The target is the HTH-type transcriptional regulator LutR: MPAQLVSIEVAPDLVDQVHRVLLGAISSGALAPGERITQEDIAQRLSVSRQPVLQALRLLKKDGFVRDAPGRGVLVAPLEAEAMRKVYQVRGALDVLAARLAAEQRFRIDARLIERGRRAARGRNVEAMIDADVAFHQAIYEASGNPLIGQSAALHWRHLRRAMGAVLQAEPQRESLWDEHEAIAEAIAAGHVERAARLSEEHVSQASEALSERLSQQLASAASAASAASAASRSTPQTTPRKKGDKA

The starting design is a 70-residue minibinder: SELERRLRAALQEIADRMPEYRELAERARRGIDDPLLRRLLLRGFNFLSSDFSFERDDNDFIILLRIVFN

Co-folded model of the target and the binder:
Amino acid sequence: MPAQLVSIEVAPDLVDQVHRVLLGAISSGALAPGERITQEDIAQRLSVSRQPVLQALRLLKKDGFVRDAPGRGVLVAPLEAEAMRKVYQVRGALDVLAARLAAEQRFRIDARLIERGRRAARGRNVEAMIDADVAFHQAIYEASGNPLIGQSAALHWRHLRRAMGAVLQAEPQRESLWDEHEAIAEAIAAGHVERAARLSEEHVSQASEALSERLSQQLASAASAASAASAASRSTPQTTPRKKGDKA
Amino acid sequence: SELERRLRAALQEIADRMPEYRELAERARRGIDDPLLRRLLLRGFNFLSSDFSFERDDNDFIILLRIVFN
Repeated sequence: MPAQLVSIEVAPDLVDQVHRVLLGAISSGALAPGERITQEDIAQRLSVSRQPVLQALRLLKKDGFVRDAPGRGVLVAPLEAEAMRKVYQVRGALDVLAARLAAEQRFRIDARLIERGRRAARGRNVEAMIDADVAFHQAIYEASGNPLIGQSAALHWRHLRRAMGAVLQAEPQRESLWDEHEAIAEAIAAGHVERAARLSEEHVSQASEALSERLSQQLASAASAASAASAASRSTPQTTPRKKGDKA
Repeated sequence: SELERRLRAALQEIADRMPEYRELAERARRGIDDPLLRRLLLRGFNFLSSDFSFERDDNDFIILLRIVFN
């Protein structure tokens, strides 16, 4: 083997690395909802072989971030309200269990998490809003003493980060969000197991409704804009586009 | 913001320590001036650095930049 073949230039777990990065690209919108992607294009852009990309795309499909499509490649999964409702159903079960277990320990959630969240909600920094929300719930998962809860919740939070990132650009967080979080934290600290569980369930139901409604509104707004643009195009034939096109 | 500061520091570290990626890091730095690219870079960077179940890998962000700019 020639000496210029460097045996350590390839990362050991390339499939996992490609998977994480493609997830980040999907979550951020760098690979947009509904966009077609192929293993050939991704392999070329990343300077890797097609095998690890194919395996990473298979993991993304299993987790719901891409879906099959006619022709070559896959489509980045659209952001759909009903899909997010289902994500919240599973997250809700995990959140309720975590809240019960944390309340049994009378765990005291750091008040600075609540302060951080309220501050973020008053600003315009979407990433700060999402990070504070995640940090609050992660603290409850950790307080539960069952590491499988947070581990199981990770997939659902990946979907929710992506969806929240899309909707919070247009509208601020609902005003009751951090009051709901604070009430849960207080029930946990007081050892009120059934109250903590009930408040967690109500919180997730409200979060699910709010996100689903905002996603539905975004879809309806896009449809209205497309319809209005089509109607405007039909009703404004002045300055004959053929004449302008000939000039260009 | 603290996230934007961390993003700029990460790009500077890439430029300083990894000559093969210096041009990519410079393109990303210029991209922060564009509001759309800034948003995508901040969200992608934040996702890779803050998902509580991922092991951190310093190269993950470089690979994301290749997706964005290649």

The site on LutR is mostly helical. Binder helix 4 lies against a largely nonpolar patch formed by target V21, A25, L31 and L46, with Q17, R20 and R45 at its edges. Binder helix 3 meets target L23 to A30 and reaches the target's acidic pair, E127 and D131. All structures and outcomes here are computed, with each design judged at its predicted interface, and none is measured. Each round alters the best design so far, called the template.

In the R43L+F54Y variant, predicted recognition of LutR is poorer than in the starting design. Binder R43, on helix 3, forms a salt bridge with target E127, while F54, on helix 4, rests against target R20, L23 and R158. Leucine removes a charge and tyrosine adds a hydroxyl, but the variant cannot be placed reliably, and the two effects cannot be separated.

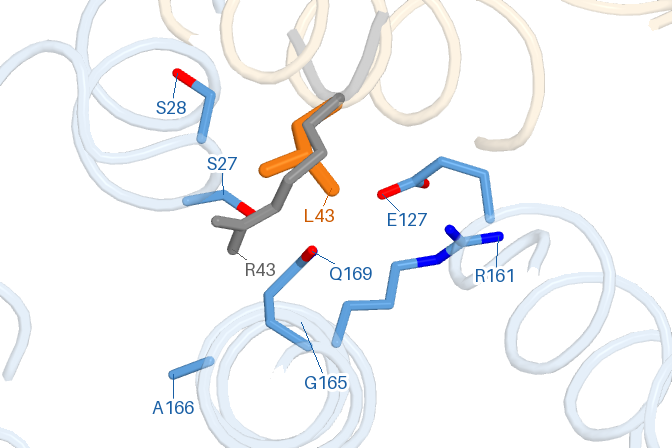
R43L laid onto the template's pose near target S27, S28 and E127, with the old side chain gray, the new one orange and target residues blue. Dashes in these pictures mark polar contacts in a single prediction; a bond that most other predictions lack is treated as absent in the text.

Assuming the binder acquires N46H, the complex is expected to be less stable. This helix 3 asparagine hydrogen-bonds to target E127 and D131. The bulkier histidine may not fit the same arrangement in this template, although its own contacts are uncertain.

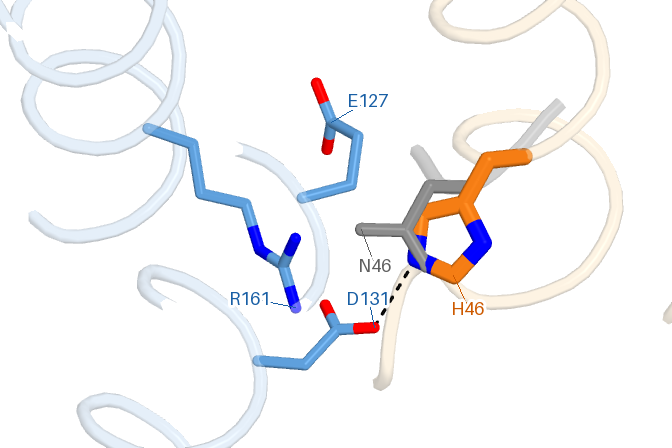
N46H beside target E127, D131 and R161.

If the binder carries F47R, it is predicted to bind less strongly. The phenylalanine, on helix 3, lies against target L23, G24, S27, R158 and R161. No dependable complex emerges for the variant, but a positive charge plausibly suits neither the nonpolar surface nor the neighbouring arginines.

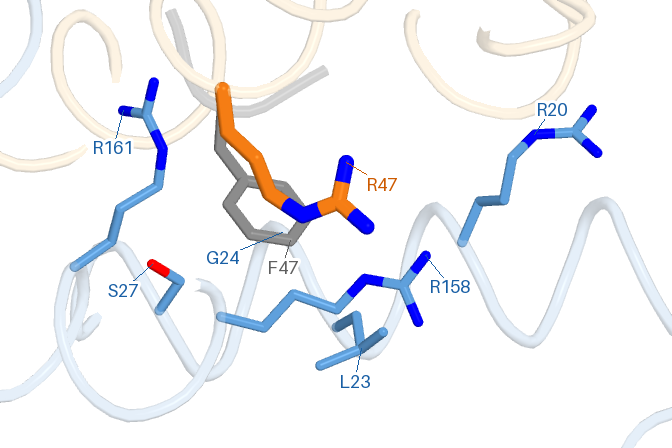
F47R laid onto the template's pose near target L23, G24, R158 and R161.

Modelling estimates that L40F+D51M diminishes binding. Binder L40, on helix 3, touches the target loop at G29 and A30, and D51, in a binder loop, pairs with target R158. The variant's placement is uncertain, so the cost could lie in the added bulk, the lost charge or both.

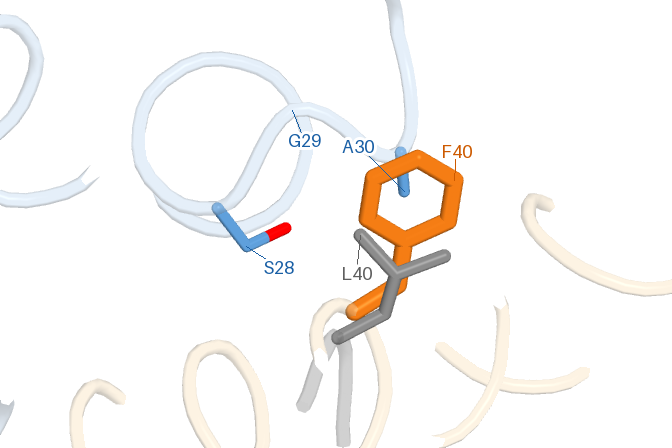
L40F beside target S28, G29 and A30.

In the I63L variant, predicted recognition is greatly improved, and this becomes the template. Both side chains reach from helix 4 to target Q17, V21 and L46. Elsewhere, binder R66 and I67 gain packing against target R45, while F47 loses contact with target R158 and R161, and binder D51 loses its salt bridge. Leucine branches farther from the backbone and generally favors helices, so it may seat helix 4 better, but the contacts alone do not explain so large a gain.

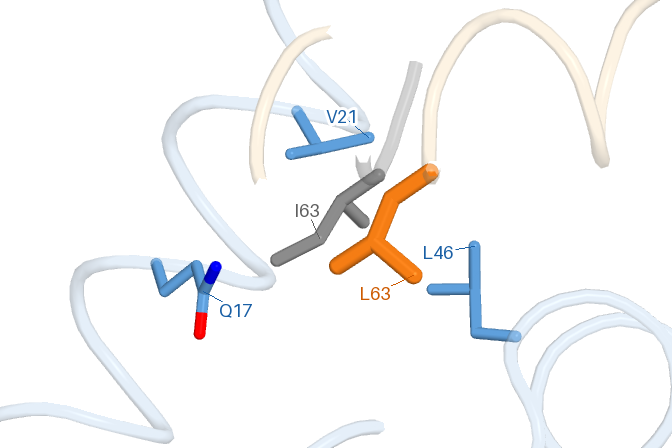
I63L beside target Q17, V21 and L46.

With N46V, the complex is expected to be less stable. Valine still touches target E127 but cannot make asparagine's hydrogen bonds to E127 and D131. This acidic pair appears to prefer a hydrogen-bond donor.

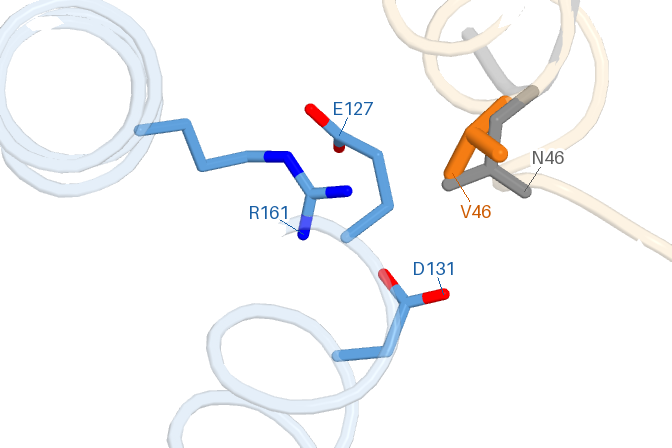
N46V beside target E127, D131 and R161.

If the binder carries D60S, it is predicted to bind far less strongly. From helix 4, aspartate hydrogen-bonds to target Q17, forms a salt bridge with R20 and touches V21. Serine offers only a hydrogen bond to R20. New polar contacts elsewhere, including one from binder D57 to target R20, do not compensate, which suggests that the carboxylate's exact location matters.

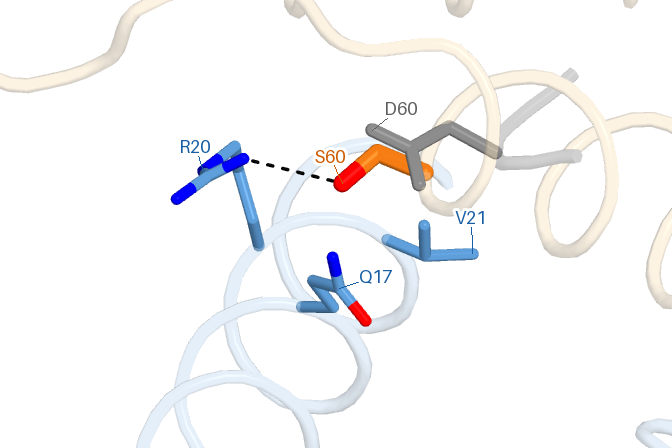
D60S beside target Q17, R20 and V21.

Modelling estimates that R43G leaves binding about unchanged, so the template stays. Arginine pairs with target E127 and hydrogen-bonds to the target backbone at S27 and R161, whereas glycine only grazes S28 and E127. The contacts do not explain this tolerance: a well-connected side chain need not contribute much overall.

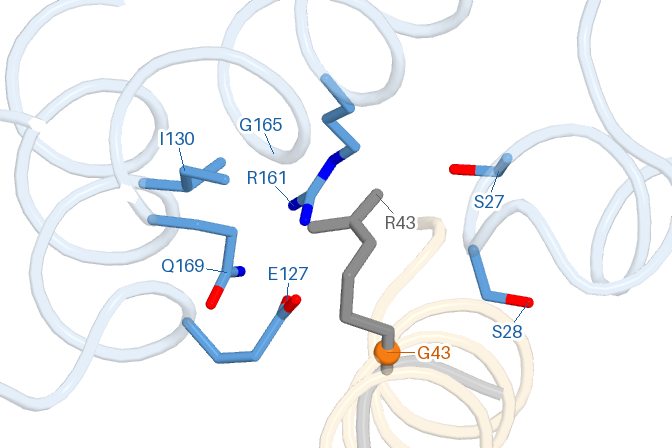
R43G beside target S27, S28, E127 and R161.

In the L40I variant, predicted recognition is improved, and the substitution is carried forward. Isoleucine meets target G29 and A30 as leucine does, and binder R43 gains a hydrogen bond to the backbone of target R162. The different branching may subtly adjust how helix 3 rests on the target loop.

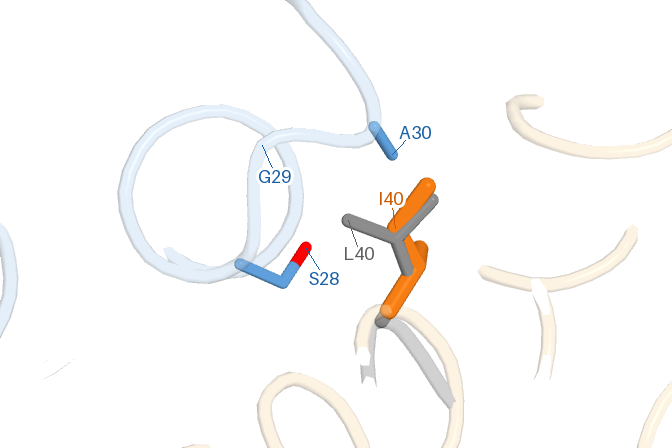
L40I beside target S28, G29 and A30.

Assuming the binder acquires F52W+N70Y, the complex is expected to be about as stable as before, and neither substitution is kept. Both sit in binder loops. In this template, position 52 has no lasting target contact with either ring, and at position 70 tyrosine only brushes target R45, against which asparagine packs. The larger side chains seem to find nothing more to hold.

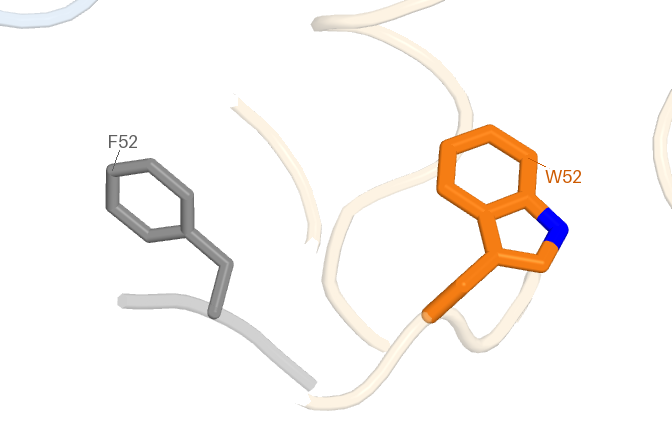
F52W, with the old binder laid onto the new pose and no target residue close enough to draw.

If the binder carries L36R+L64F, it is predicted to bind more strongly, and both substitutions enter the template. On helix 4, L64 touches only target A25, whereas phenylalanine spreads across G24, A25, S28 and A30. These small target residues plausibly leave room for a broad ring. On helix 3, position 36 goes from no stable contact to a glancing one with target G29. The ring is the likelier contributor, but neither change is tested alone.

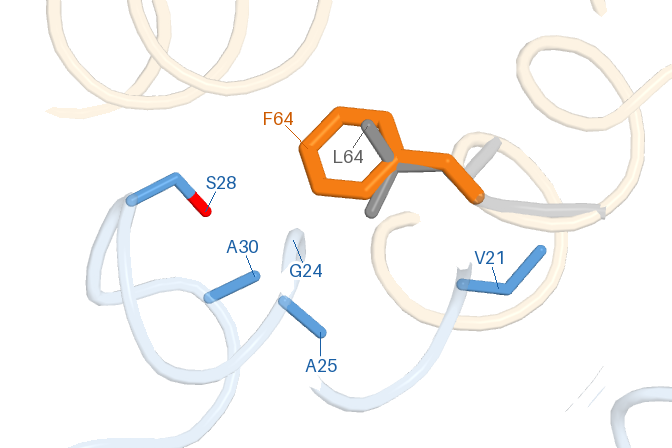
L64F beside target G24, A25, S28 and A30.

Modelling estimates that N46H+D58A boosts binding, and the pair is carried forward. Histidine lies against target E127 and D131 and retains a hydrogen bond to D131. On helix 4, position 58 loses its backbone hydrogen bond to target Q17. Recall that N46H alone is unfavorable in the starting design. The difference could come from alanine's preference for helices or from the intervening substitutions, so a result in one background need not transfer to another.

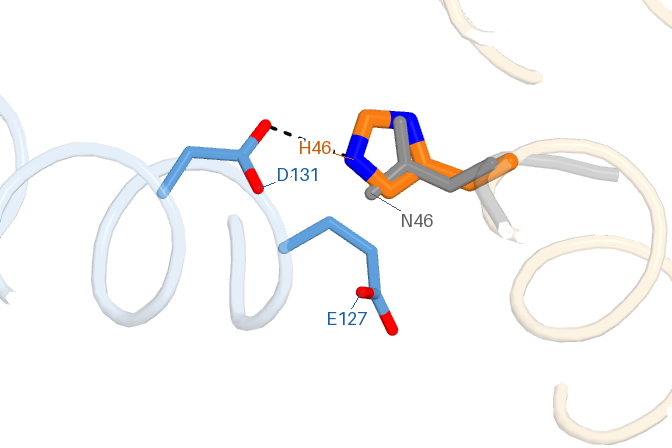
N46H beside target E127 and D131.

In the I40F+R66Q variant, predicted recognition roughly equals that of the template, which stays. Phenylalanine keeps contact with target G29 and A30 but loses S28. On helix 4, R66 packs against target R45 and hydrogen-bonds to S47, while glutamine merely skims R45 and L46. Either these contacts matter little or the two changes offset each other.

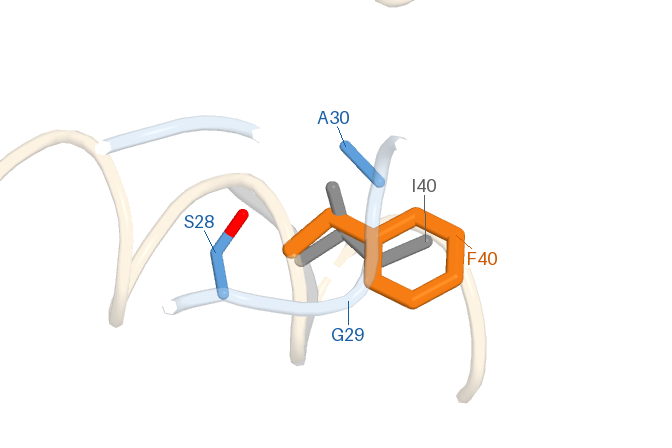
I40F beside target S28, G29 and A30.

With H46F+D60L, the complex is expected to be less stable. Phenylalanine still meets target E127 and D131 but makes no hydrogen bond. Leucine touches target Q17 but gives up both the hydrogen bond to it and the salt bridge to target R20. Each substitution deprives a charged target residue of a polar partner, so either could be responsible.

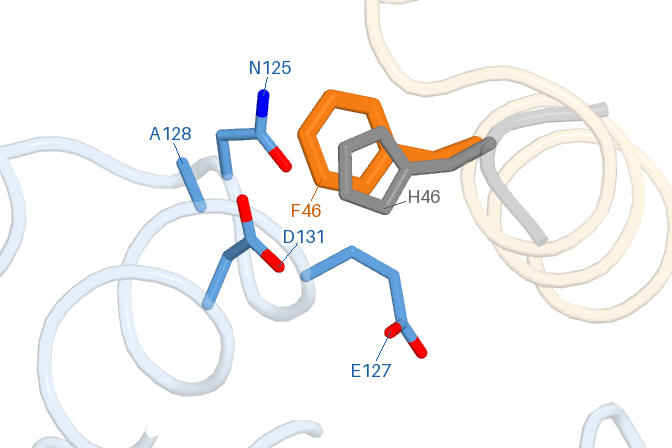
H46F beside target N125, E127, A128 and D131.

If the binder carries G44A+L63F, it is predicted to bind about as strongly, and the template is unchanged. Position 44, on helix 3, makes only marginal contact either way. Phenylalanine keeps leucine's partners and adds target L14 and V48, but binder F64 loses target G24 and S28. One ring's gain may be its neighbour's loss.

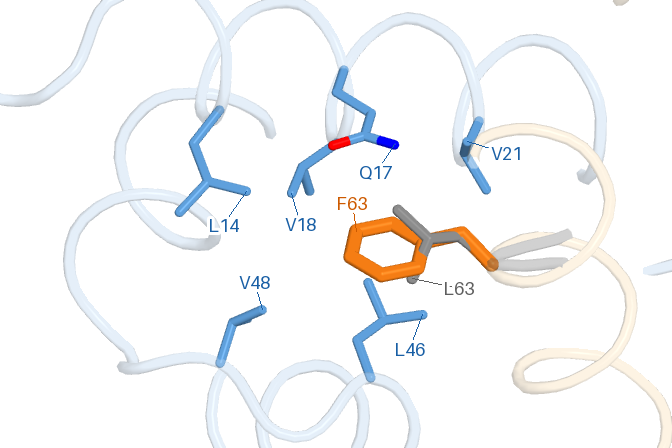
L63F beside target L14, Q17, V21, L46 and V48.

Modelling estimates that I67K greatly diminishes binding. This helix 4 isoleucine nestles among target L31, I42, R45 and L46. The variant has no reliable placement, but lysine would bring a positive charge into a mostly hydrophobic pocket beside an arginine, a likely reason for the loss.

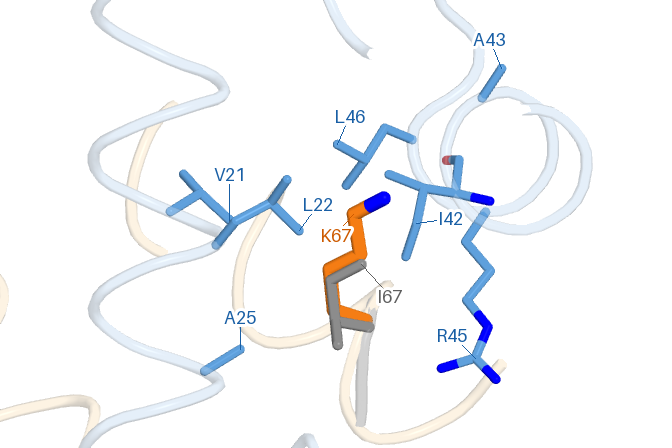
I67K laid onto the template's pose near target I42, R45 and L46.

In the R43W+D60Y variant, predicted recognition is poorer than in the template. Tryptophan covers a wide area that includes target V126 and I130, and tyrosine lies against target Q17, R20 and V21. However, both positions lose their salt bridges and hydrogen bonds, and binder F47 shifts off target L23 and G24. The single substitutions R43G and D60S point to position 60 as the likelier cause, though tryptophan's bulk may also count.

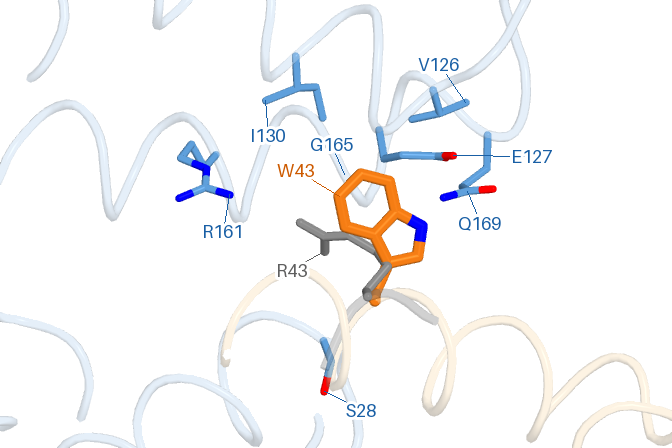
R43W beside target S28, V126, E127 and I130.

The best design overall carries L36R+L40I+N46H+D58A+I63L+L64F. Its interface is modelled with confidence, and it is predicted to bind far better than the start: SELERRLRAALQEIADRMPEYRELAERARRGIDDPRLRRILLRGFHFLSSDFSFERDANDFILFLRIVFN

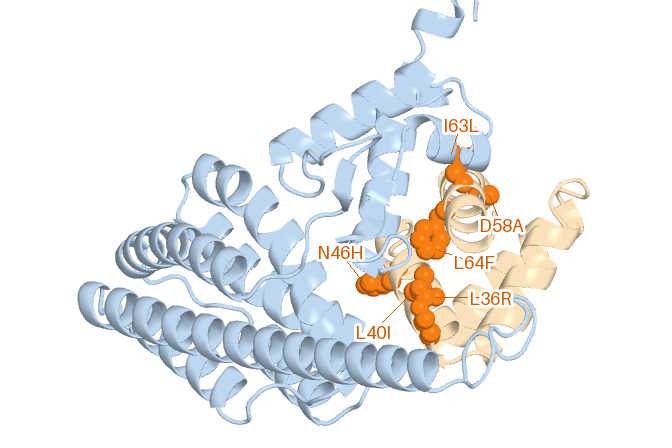
The whole final complex, with the target pale blue, the binder pale orange and side chains that differ from the start as orange spheres.

Against LutR, the predictions favor a hydrophobic face on binder helix 4: leucine at 63 against target V21 and L46, isoleucine at 67 among target L31, I42 and L46, and probably phenylalanine at 64 over target G24 and A25. Beside this face, they favor aspartate at binder position 60 to engage target Q17 and R20.

On binder helix 3, they favor isoleucine at 40 against the target loop, phenylalanine at 47 against target L23 and G24, and a hydrogen-bond donor at 46 facing target D131, with the choice of asparagine or histidine depending on the surrounding sequence. Binder R43 appears less important than its contacts suggest, and larger rings at loop positions 52 and 70 bring no predicted benefit together. The changes to avoid in the binder are a positive charge at 47 or 67, a nonpolar side chain at 46, and loss of the carboxylate at 60.